Biochemist: What is the target, and where does the nanobody sit?

Structural biologist: It is the large subunit of a Eubacteriales 2-oxoglutarate carboxylase, possibly just one domain. The site spans strands and loops, mixing acidic and hydrophobic side chains.

Biochemist: Here is the target: MTDKTQVGSSIPGAVSKLLVKAGDTVKENQALAVIEAMKMETSIVSRMDGVVDEVLVKEGYTVAAGEMIMTLKQ

And the starting nanobody: QVQLQESGGGLVQAGGSLRLSCAASGNTDALNRVGWYRQAPGKEREFVAAIYSRGTTNYADSVKGRFTISRDNAKNTVYLQMNSLKPEDTAVYYCASAFRRYWGQGTQVTVSS

The two are predicted to dock like this:
Amino acid sequence: MTDKTQVGSSIPGAVSKLLVKAGDTVKENQALAVIEAMKMETSIVSRMDGVVDEVLVKEGYTVAAGEMIMTLKQ
Amino acid sequence: QVQLQESGGGLVQAGGSLRLSCAASGNTDALNRVGWYRQAPGKEREFVAAIYSRGTTNYADSVKGRFTISRDNAKNTVYLQMNSLKPEDTAVYYCASAFRRYWGQGTQVTVSS
């Protein structure tokens, strides 16, 4: 994904934690979610300052690589 | 308890089109997030497209501009319109809802050159 407002998972896995909710203000490099795969955790970070627009997943959901997990707005 | 059933697959020549259907029965909360995934022989299952509760869509780069995902809430059905099909699109296609731990049998799409 090249659009910074589209937050996607870089790996397949389970959503271990959601660290933000719709309406939250976030900063570039702020952790937004944690994805667990093969006993490893990877943080998904924001690539921009913004506000969380929509959270598309819940904790426990399985996501594929490249699948969008939330959207941001400025 | 929701069940998703894929249909609409078949054999088609390159450049052709198919429309896949993902029909939901039971509790329709599963239609809040529906995705299409595919698996070709010898390859891992990969993401194709998803549609979310507010109508937001997401596509894998390999299908952008050729595939369109849509939802008909009155019929509890999500569609994947596949245009300009390529032999590389040959795979078993699966739809899945919020709980990805349950995969059905899928529907076979075969694109001949």
């Amino acid at each position: 994904m090249t659009d910074k407002t589209q937050v996607g998972s870089s790996i397949p896995g389970a959503v271990s934690k959601l660290l933000v909710k719709a309406g939250d203000t976030v900063k570039e490099n702020q952790a937004l979610a944690v994805i667990e795969a093969m006993k490893m955790e990877t943080s998904i970070v924001s690539r921009m300052d913004g506000v969380v627009d929509e959270v598309l997943v819940k904790e426990g959901y399985t996501v594929a690589a490249g699948e969008m997990i939330m959207t941001l707005k400025q | 308890q929701v069940q998703l059933q894929e249909s609409g697959g078949g054999l088609v020549q390159a450049g052709g089109s198919l429309r896949l259907s993902c029909a939901a029965s039971g509790n329709t909360d599963a239609l809040n997030r529906v995705g299409w995934y595919r698996q070709a022989p010898g390859k891992e299952r990969e993401f194709v497209a998803a549609i979310y509760s507010r109508g937001t869509t997401n596509y894998a780069d390999s299908v952008k501009g050729r595939f369109t995902i849509s939802r008909d809430n009155a019929k509890n059905t999500v569609y994947l319109q596949m245009n300009s099909l390529k032999p590389e699109d040959t795979a078993v296609y699966y739809c899945a809802s919020a709980f990805r731990r349950y995969w059905g049998q899928g529907t076979q799409v075969t694109v001949s050159s």

What holds them together?

Structural biologist: All structures and outcomes here are computed estimates, not measurements. The nanobody's Arg33, Tyr37, Phe47 and Arg100 surround target Glu67, while its Tyr52, Thr56 and Asn58 meet target Met68. Each round edits the parent sequence, meaning the best nanobody so far, and is compared with it.

Biochemist: Would phenylalanine in place of Arg33, with asparagine in place of Ser53, destabilise the complex?

Structural biologist: Yes, it is likely destabilised. Arg33 forms a salt bridge with target Glu67, and Ser53 grazes target Glu54. The variant has no reliable placement, so the cause is unclear.

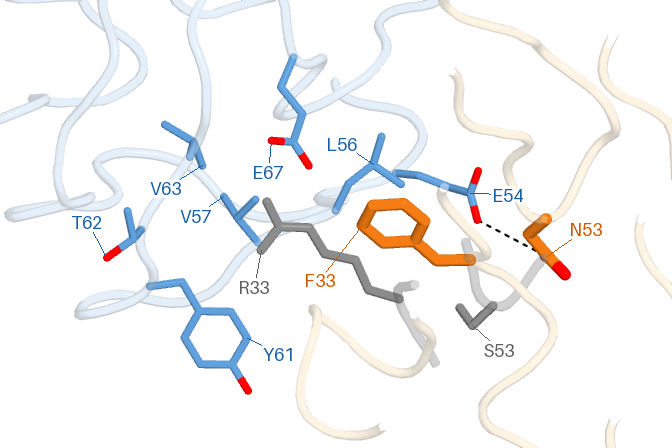
Phenylalanine in place of Arg33 and asparagine in place of Ser53, old side chains gray and new orange, with target residues including Glu54 and Glu67 blue. Throughout, dashed lines are the polar contacts of just the one model drawn; only those that persist from model to model count as bonds in the text.

Biochemist: What happens with glutamine in place of Arg54 and proline in place of Ala98?

Structural biologist: Predicted binding decreases. Arg54 rests against target Glu54, and Ala98 brushes target Tyr61. The new arrangement is uncertain, but losing positive charge beside an acid may hurt.

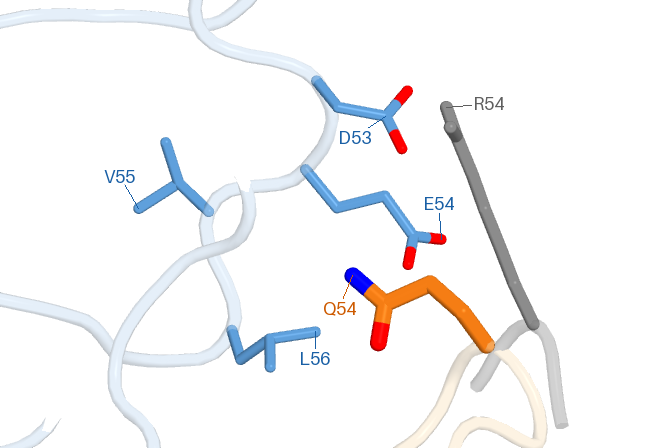
Glutamine in place of Arg54, near target Asp53 and Glu54.

Biochemist: What's the verdict on aspartate in place of Tyr52 and proline in place of Arg100?

Structural biologist: Unfavorable: weaker predicted binding, with no dependable pose. Tyr52 touches target Leu56, while Arg100 bonds to target Glu67 and the Thr62 backbone. A carboxylate may suit that leucine poorly.

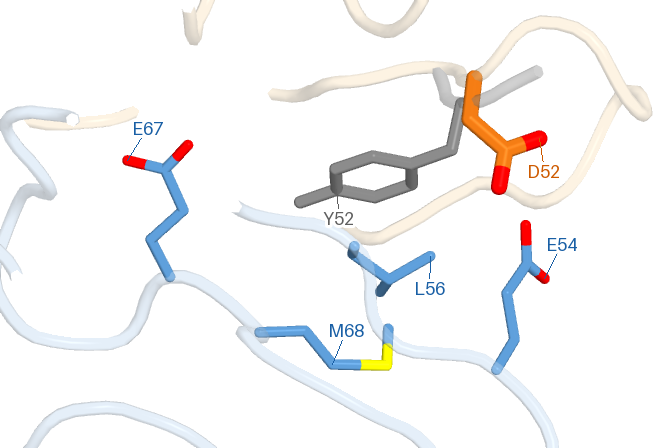
Aspartate in place of Tyr52, overlaid on the parent pose near target Leu56.

Biochemist: Would arginines in place of Thr57 and Asn58 destabilise the complex?

Structural biologist: Yes, that is the prediction. Thr57 skims target Met68, and Asn58 hydrogen-bonds to that methionine's backbone. Long arginine may not reproduce a short amide's geometry, though the new contacts are unresolved.

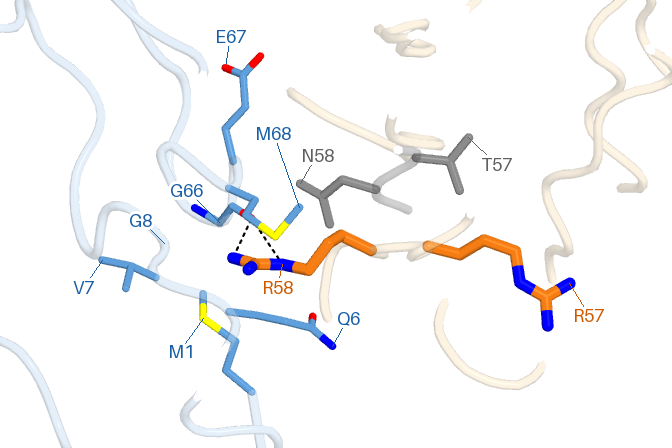
Arginines in place of Thr57 and Asn58, near target Gln6 and Met68.

Biochemist: Suppose proline goes in place of Arg33 and aspartate in place of Arg101?

Structural biologist: Modelled binding decreases, without a trustworthy pose. Arg33 pairs with target Glu67, while Arg101 has no steady partner. Added negative charge may be unwelcome at this acidic site.

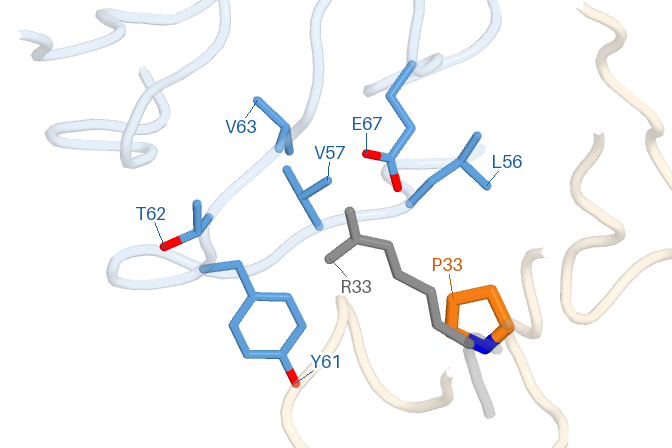
Proline in place of Arg33, near target Tyr61 and Glu67.

Biochemist: Your verdict on tryptophan in place of Tyr52 and asparagine in place of Ser53?

Structural biologist: Indifferent: no real predicted change, so the parent sequence stays. Tryptophan still packs against target Leu56 but lacks tyrosine's hydrogen bond to the target's Met68 backbone, suggesting that bond is dispensable. Position 53 loses its faint touch on target Glu54.

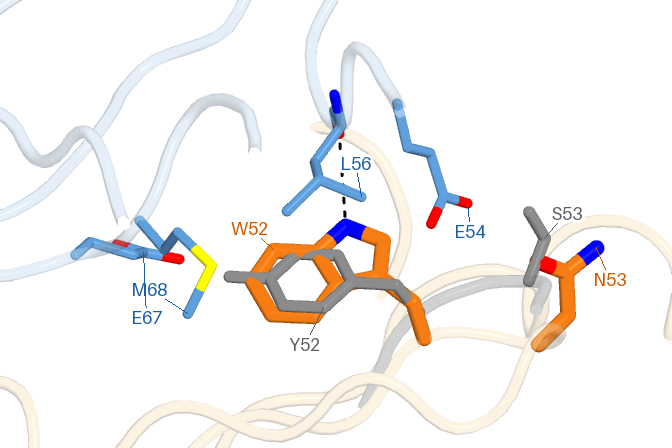
Tryptophan in place of Tyr52 and asparagine in place of Ser53, near target Glu54 and Leu56.

Biochemist: Would proline in place of Arg33, with glutamine in place of Arg100, destabilise the complex?

Structural biologist: No, it is likely stabilised, and both edits enter the parent sequence. Both salt bridges to target Glu67 disappear, as does the bond to the target's Thr62 backbone. Pro33 has no steady contact, and Gln100 only grazes the surface. However, the nanobody's Arg101 now lies against target Tyr61. Arginine suits aromatic faces, which may help, but the contacts hardly explain the gain.

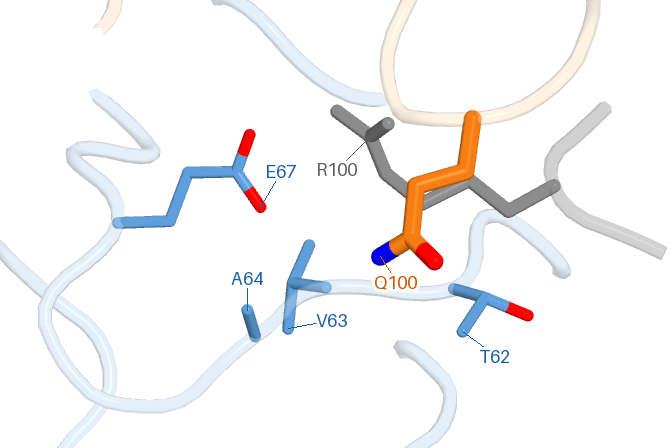
Glutamine in place of Arg100, near target Thr62 and Glu67.

Biochemist: What happens with isoleucine in place of Arg54 and tyrosine in place of Arg101?

Structural biologist: Predicted binding falls sharply, leaving no clear pose. Arg54 now forms salt bridges with target Asp53 and Glu54, which isoleucine cannot do. Arg101's contact with target Tyr61 may matter too.

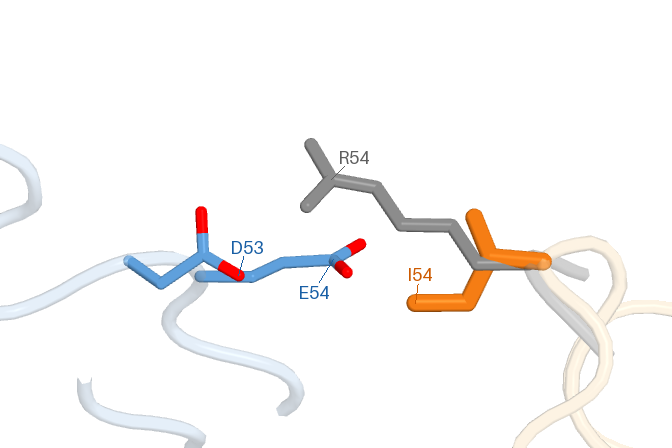
Isoleucine in place of Arg54, overlaid on the parent pose near target Asp53 and Glu54.

Biochemist: How do you judge tyrosine in place of Arg54 and leucine in place of Asn58?

Structural biologist: Unfavorable: much weaker predicted binding. Asn58 hydrogen-bonds to the target backbone at Gly66 and Met68. Placement is uncertain, but leucine lacks that amide, and tyrosine lacks Arg54's charge.

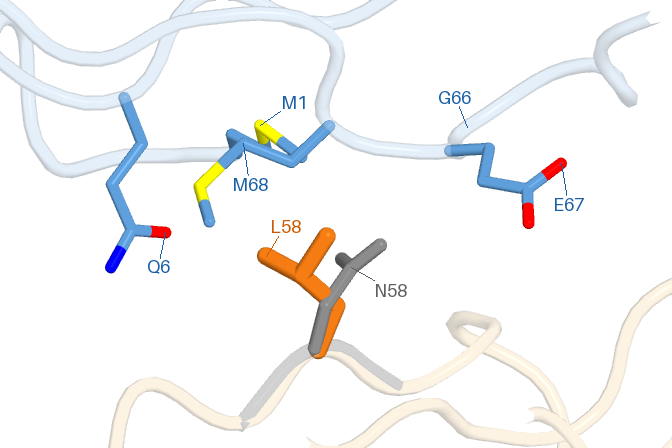
Leucine in place of Asn58, overlaid on the parent pose near target Gly66 and Met68.

Biochemist: Would tyrosine in place of Asn58 and tryptophan in place of Arg101 destabilise the complex?

Structural biologist: Yes, likely severely, and no convincing pose emerges. Large rings may fit poorly where Asn58 meets the target backbone and Arg101 meets target Tyr61.

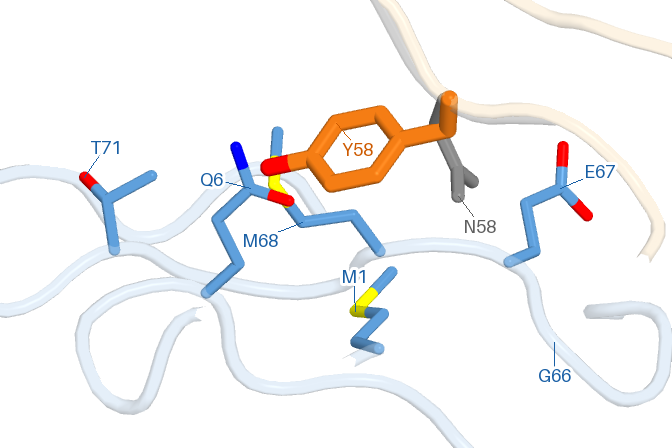
Tyrosine in place of Asn58, overlaid on the parent pose near target Gly66 and Met68.

Biochemist: Suppose tryptophan goes in place of Tyr52 and lysine in place of Arg101?

Structural biologist: Computed binding drops steeply, with the new contacts undetermined. Tyr52 covers target Leu56 and Met68. Tryptophan is tolerated there in the earlier parent sequence, so suspicion falls on lysine, which lacks arginine's flat group for packing against target Tyr61.

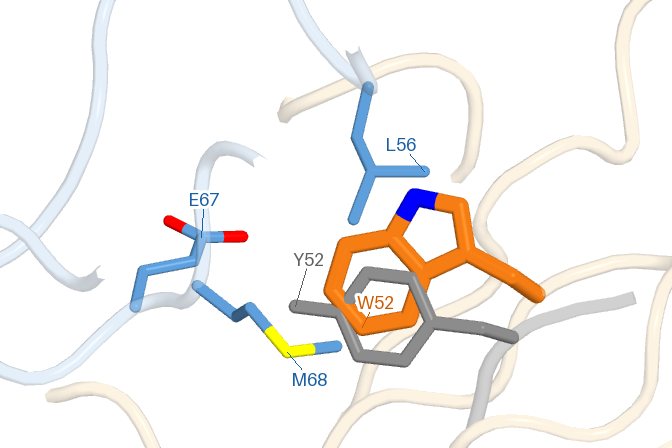
Tryptophan in place of Tyr52, near target Leu56 and Met68.

Biochemist: What's the verdict on serine in place of Ala30 and arginine in place of Gln100?

Structural biologist: Unfavorable: weaker predicted binding. Position 30 has no steady contact either way. Arg100 regains its bonds to target Thr62 and Glu67, but the nanobody's Arg101 leaves target Tyr61, apparently a poor trade.

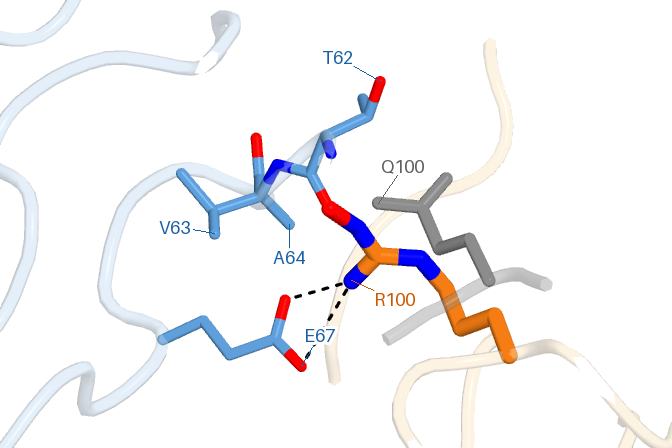
Arginine in place of Gln100, near target Thr62 and Glu67.

Biochemist: Would isoleucine in place of Thr56 and glutamate in place of Gln100 destabilise the complex?

Structural biologist: Yes, likely by a lot. Thr56 rests on target Met68, and Gln100 brushes target Glu67. Glutamate could repel that acid, though the variant cannot be placed reliably.

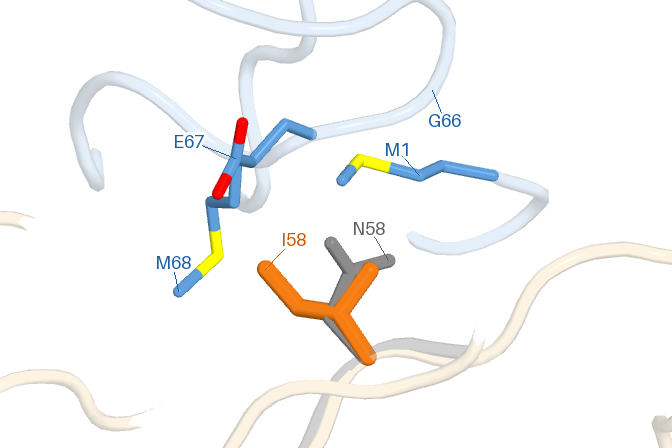
Isoleucine in place of Asn58, overlaid on the parent pose near target Gly66 and Met68.

Biochemist: That pair belongs one round later. Before it comes isoleucine in place of both Asn58 and Arg101. What happens there?

Structural biologist: Expected binding decreases greatly, with no settled pose. Isoleucine's side chain cannot supply Asn58's hydrogen bonds to the target backbone, or Arg101's flat face for target Tyr61. The parent sequence stays, as it does after the following round's isoleucine in place of Thr56 and glutamate in place of Gln100.

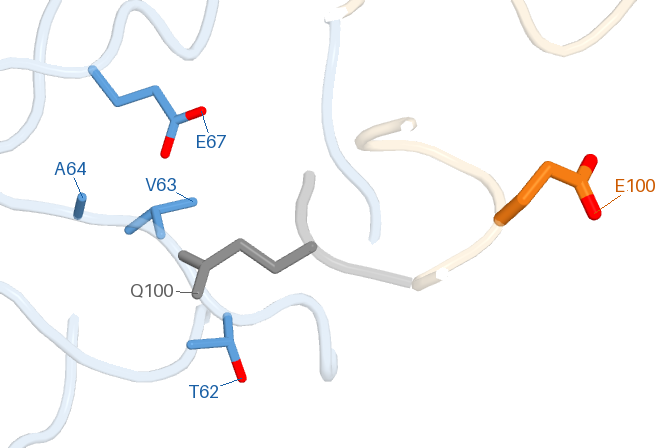
Glutamate in place of Gln100, overlaid on the parent pose near target Ala64 and Glu67.

Biochemist: Your verdict on isoleucine in place of Thr57 and phenylalanine in place of Asn58?

Structural biologist: Unfavorable: far weaker modelled binding, and an uncertain pose. Thr57 only skims target Gln6, so losing Asn58's hydrogen bonds seems the likelier cause.

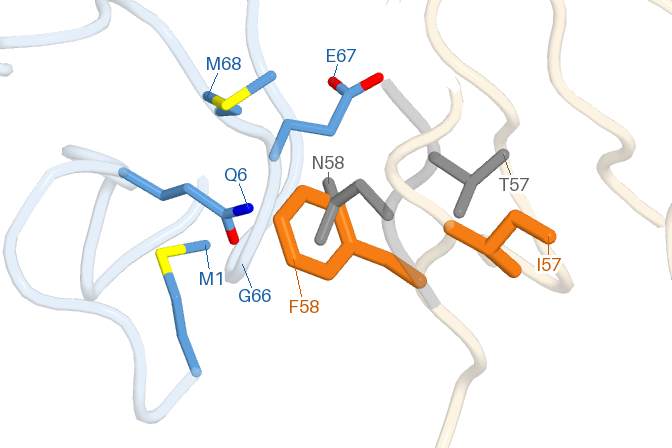
Isoleucine in place of Thr57 and phenylalanine in place of Asn58, near target Gln6 and Met68.

Biochemist: Would tyrosine in place of Arg54 and glycine in place of Ala98 destabilise the complex?

Structural biologist: Yes, likely greatly. Ala98 has no steady contact, which points toward Arg54's lost salt bridges. Without a clear pose, loop loosening by glycine remains possible too.

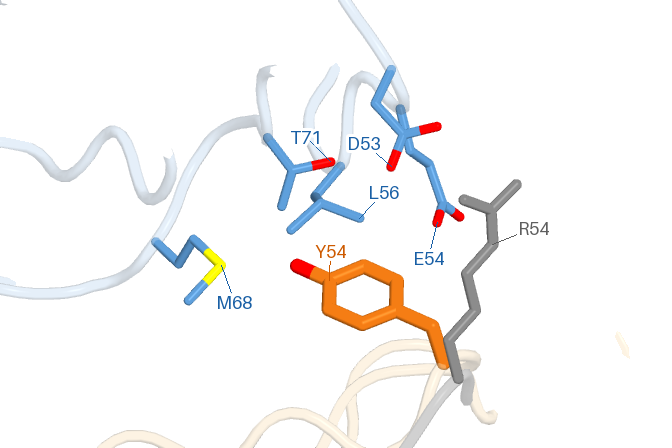
Tyrosine in place of Arg54, near target Asp53 and Glu54.

Biochemist: What happens with phenylalanine in place of Tyr52 and isoleucine in place of Phe99?

Structural biologist: Predicted binding plunges. Tyr52 bonds to the target's Met68 backbone, and Phe99 spreads across target Leu56, Val57, Tyr61 and Glu67. Isoleucine may cover that patch poorly, though its contacts are unresolved.

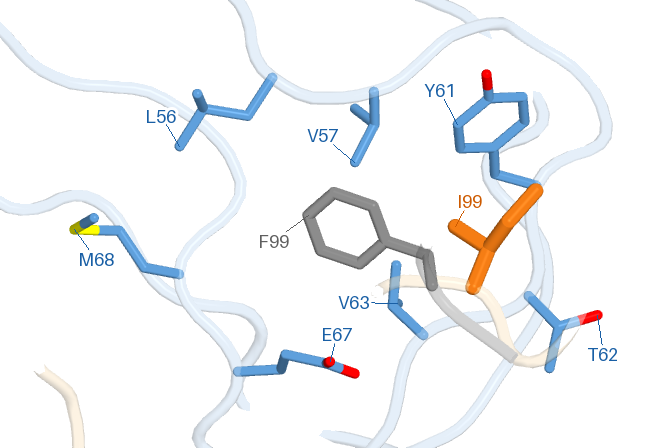
Isoleucine in place of Phe99, overlaid on the parent pose near target Leu56 and Tyr61.

Biochemist: How do you judge phenylalanine in place of Arg54 and tryptophan in place of Phe99?

Structural biologist: Unfavorable: much weaker predicted binding, without a credible placement. Phenylalanine cannot form salt bridges with the target's acids, and tryptophan may overfill Phe99's space.

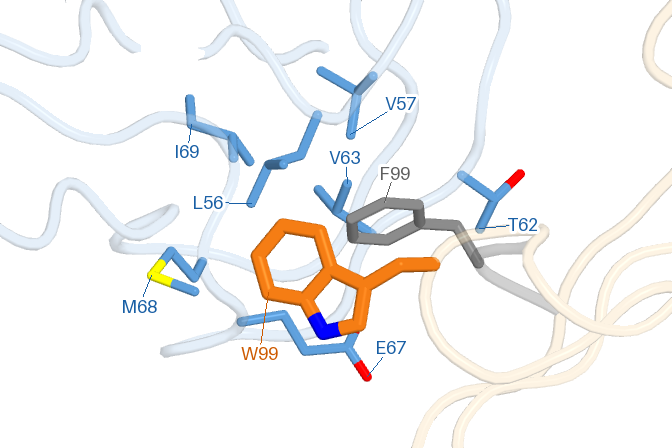
Tryptophan in place of Phe99, near target Leu56, Val63 and Ile69.

Biochemist: Would valines in place of Tyr52 and Ala98 destabilise the complex?

Structural biologist: No, it is likely much more stable, and both edits are kept. Val52 retains target Leu56 but gives up target Met68, while Val98 reaches target Tyr61. The nanobody's Phe99 adds packing against target Val63 and Ile69, and its Asn32 gains a hydrogen bond to target Glu54. The surfaces may nest more closely, but neither valine can be credited alone.

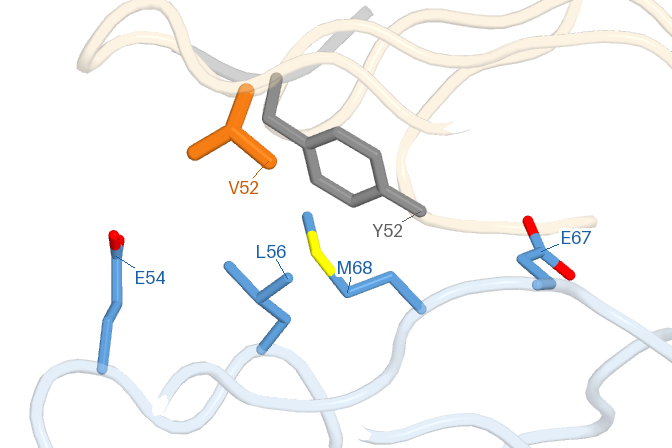
Valine in place of Tyr52, near target Leu56 and Met68.

Biochemist: Which design is best overall?

Structural biologist: That one, predicted to be far better than the start, with moderate confidence in its interface. It carries Pro33, Val52, Val98 and Gln100: QVQLQESGGGLVQAGGSLRLSCAASGNTDALNPVGWYRQAPGKEREFVAAIVSRGTTNYADSVKGRFTISRDNAKNTVYLQMNSLKPEDTAVYYCASVFQRYWGQGTQVTVSS

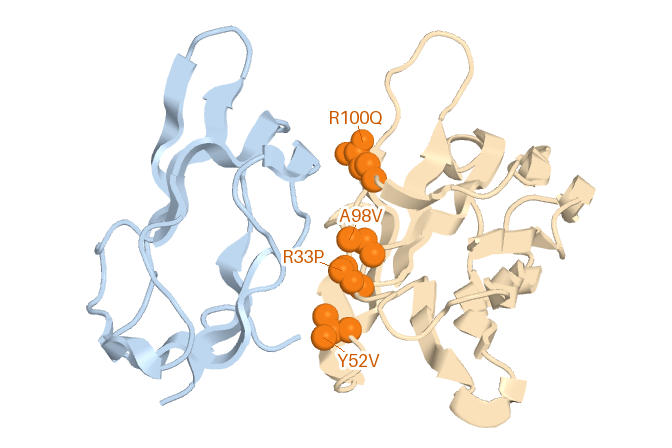
The final complex, target pale blue and nanobody pale orange, with changed side chains as orange spheres.

Biochemist: So what does this target want?

Structural biologist: The predictions favor positive Arg54 beside target Asp53 and Glu54, Asn58's small amide against the target backbone at Gly66 and Met68, and Phe99's ring on the hydrophobic patch. Compact Val52 and Val98 suit target Leu56 and Tyr61, while the nanobody's Tyr37 and Phe47 hold target Glu67, with its neutral Gln100 preferred to a charged residue. They disfavor added acids, hydrophobic replacements at nanobody positions 54 and 58, and replacing its Phe99 or Arg101. Because the edits come in pairs, each single-position preference remains an inference.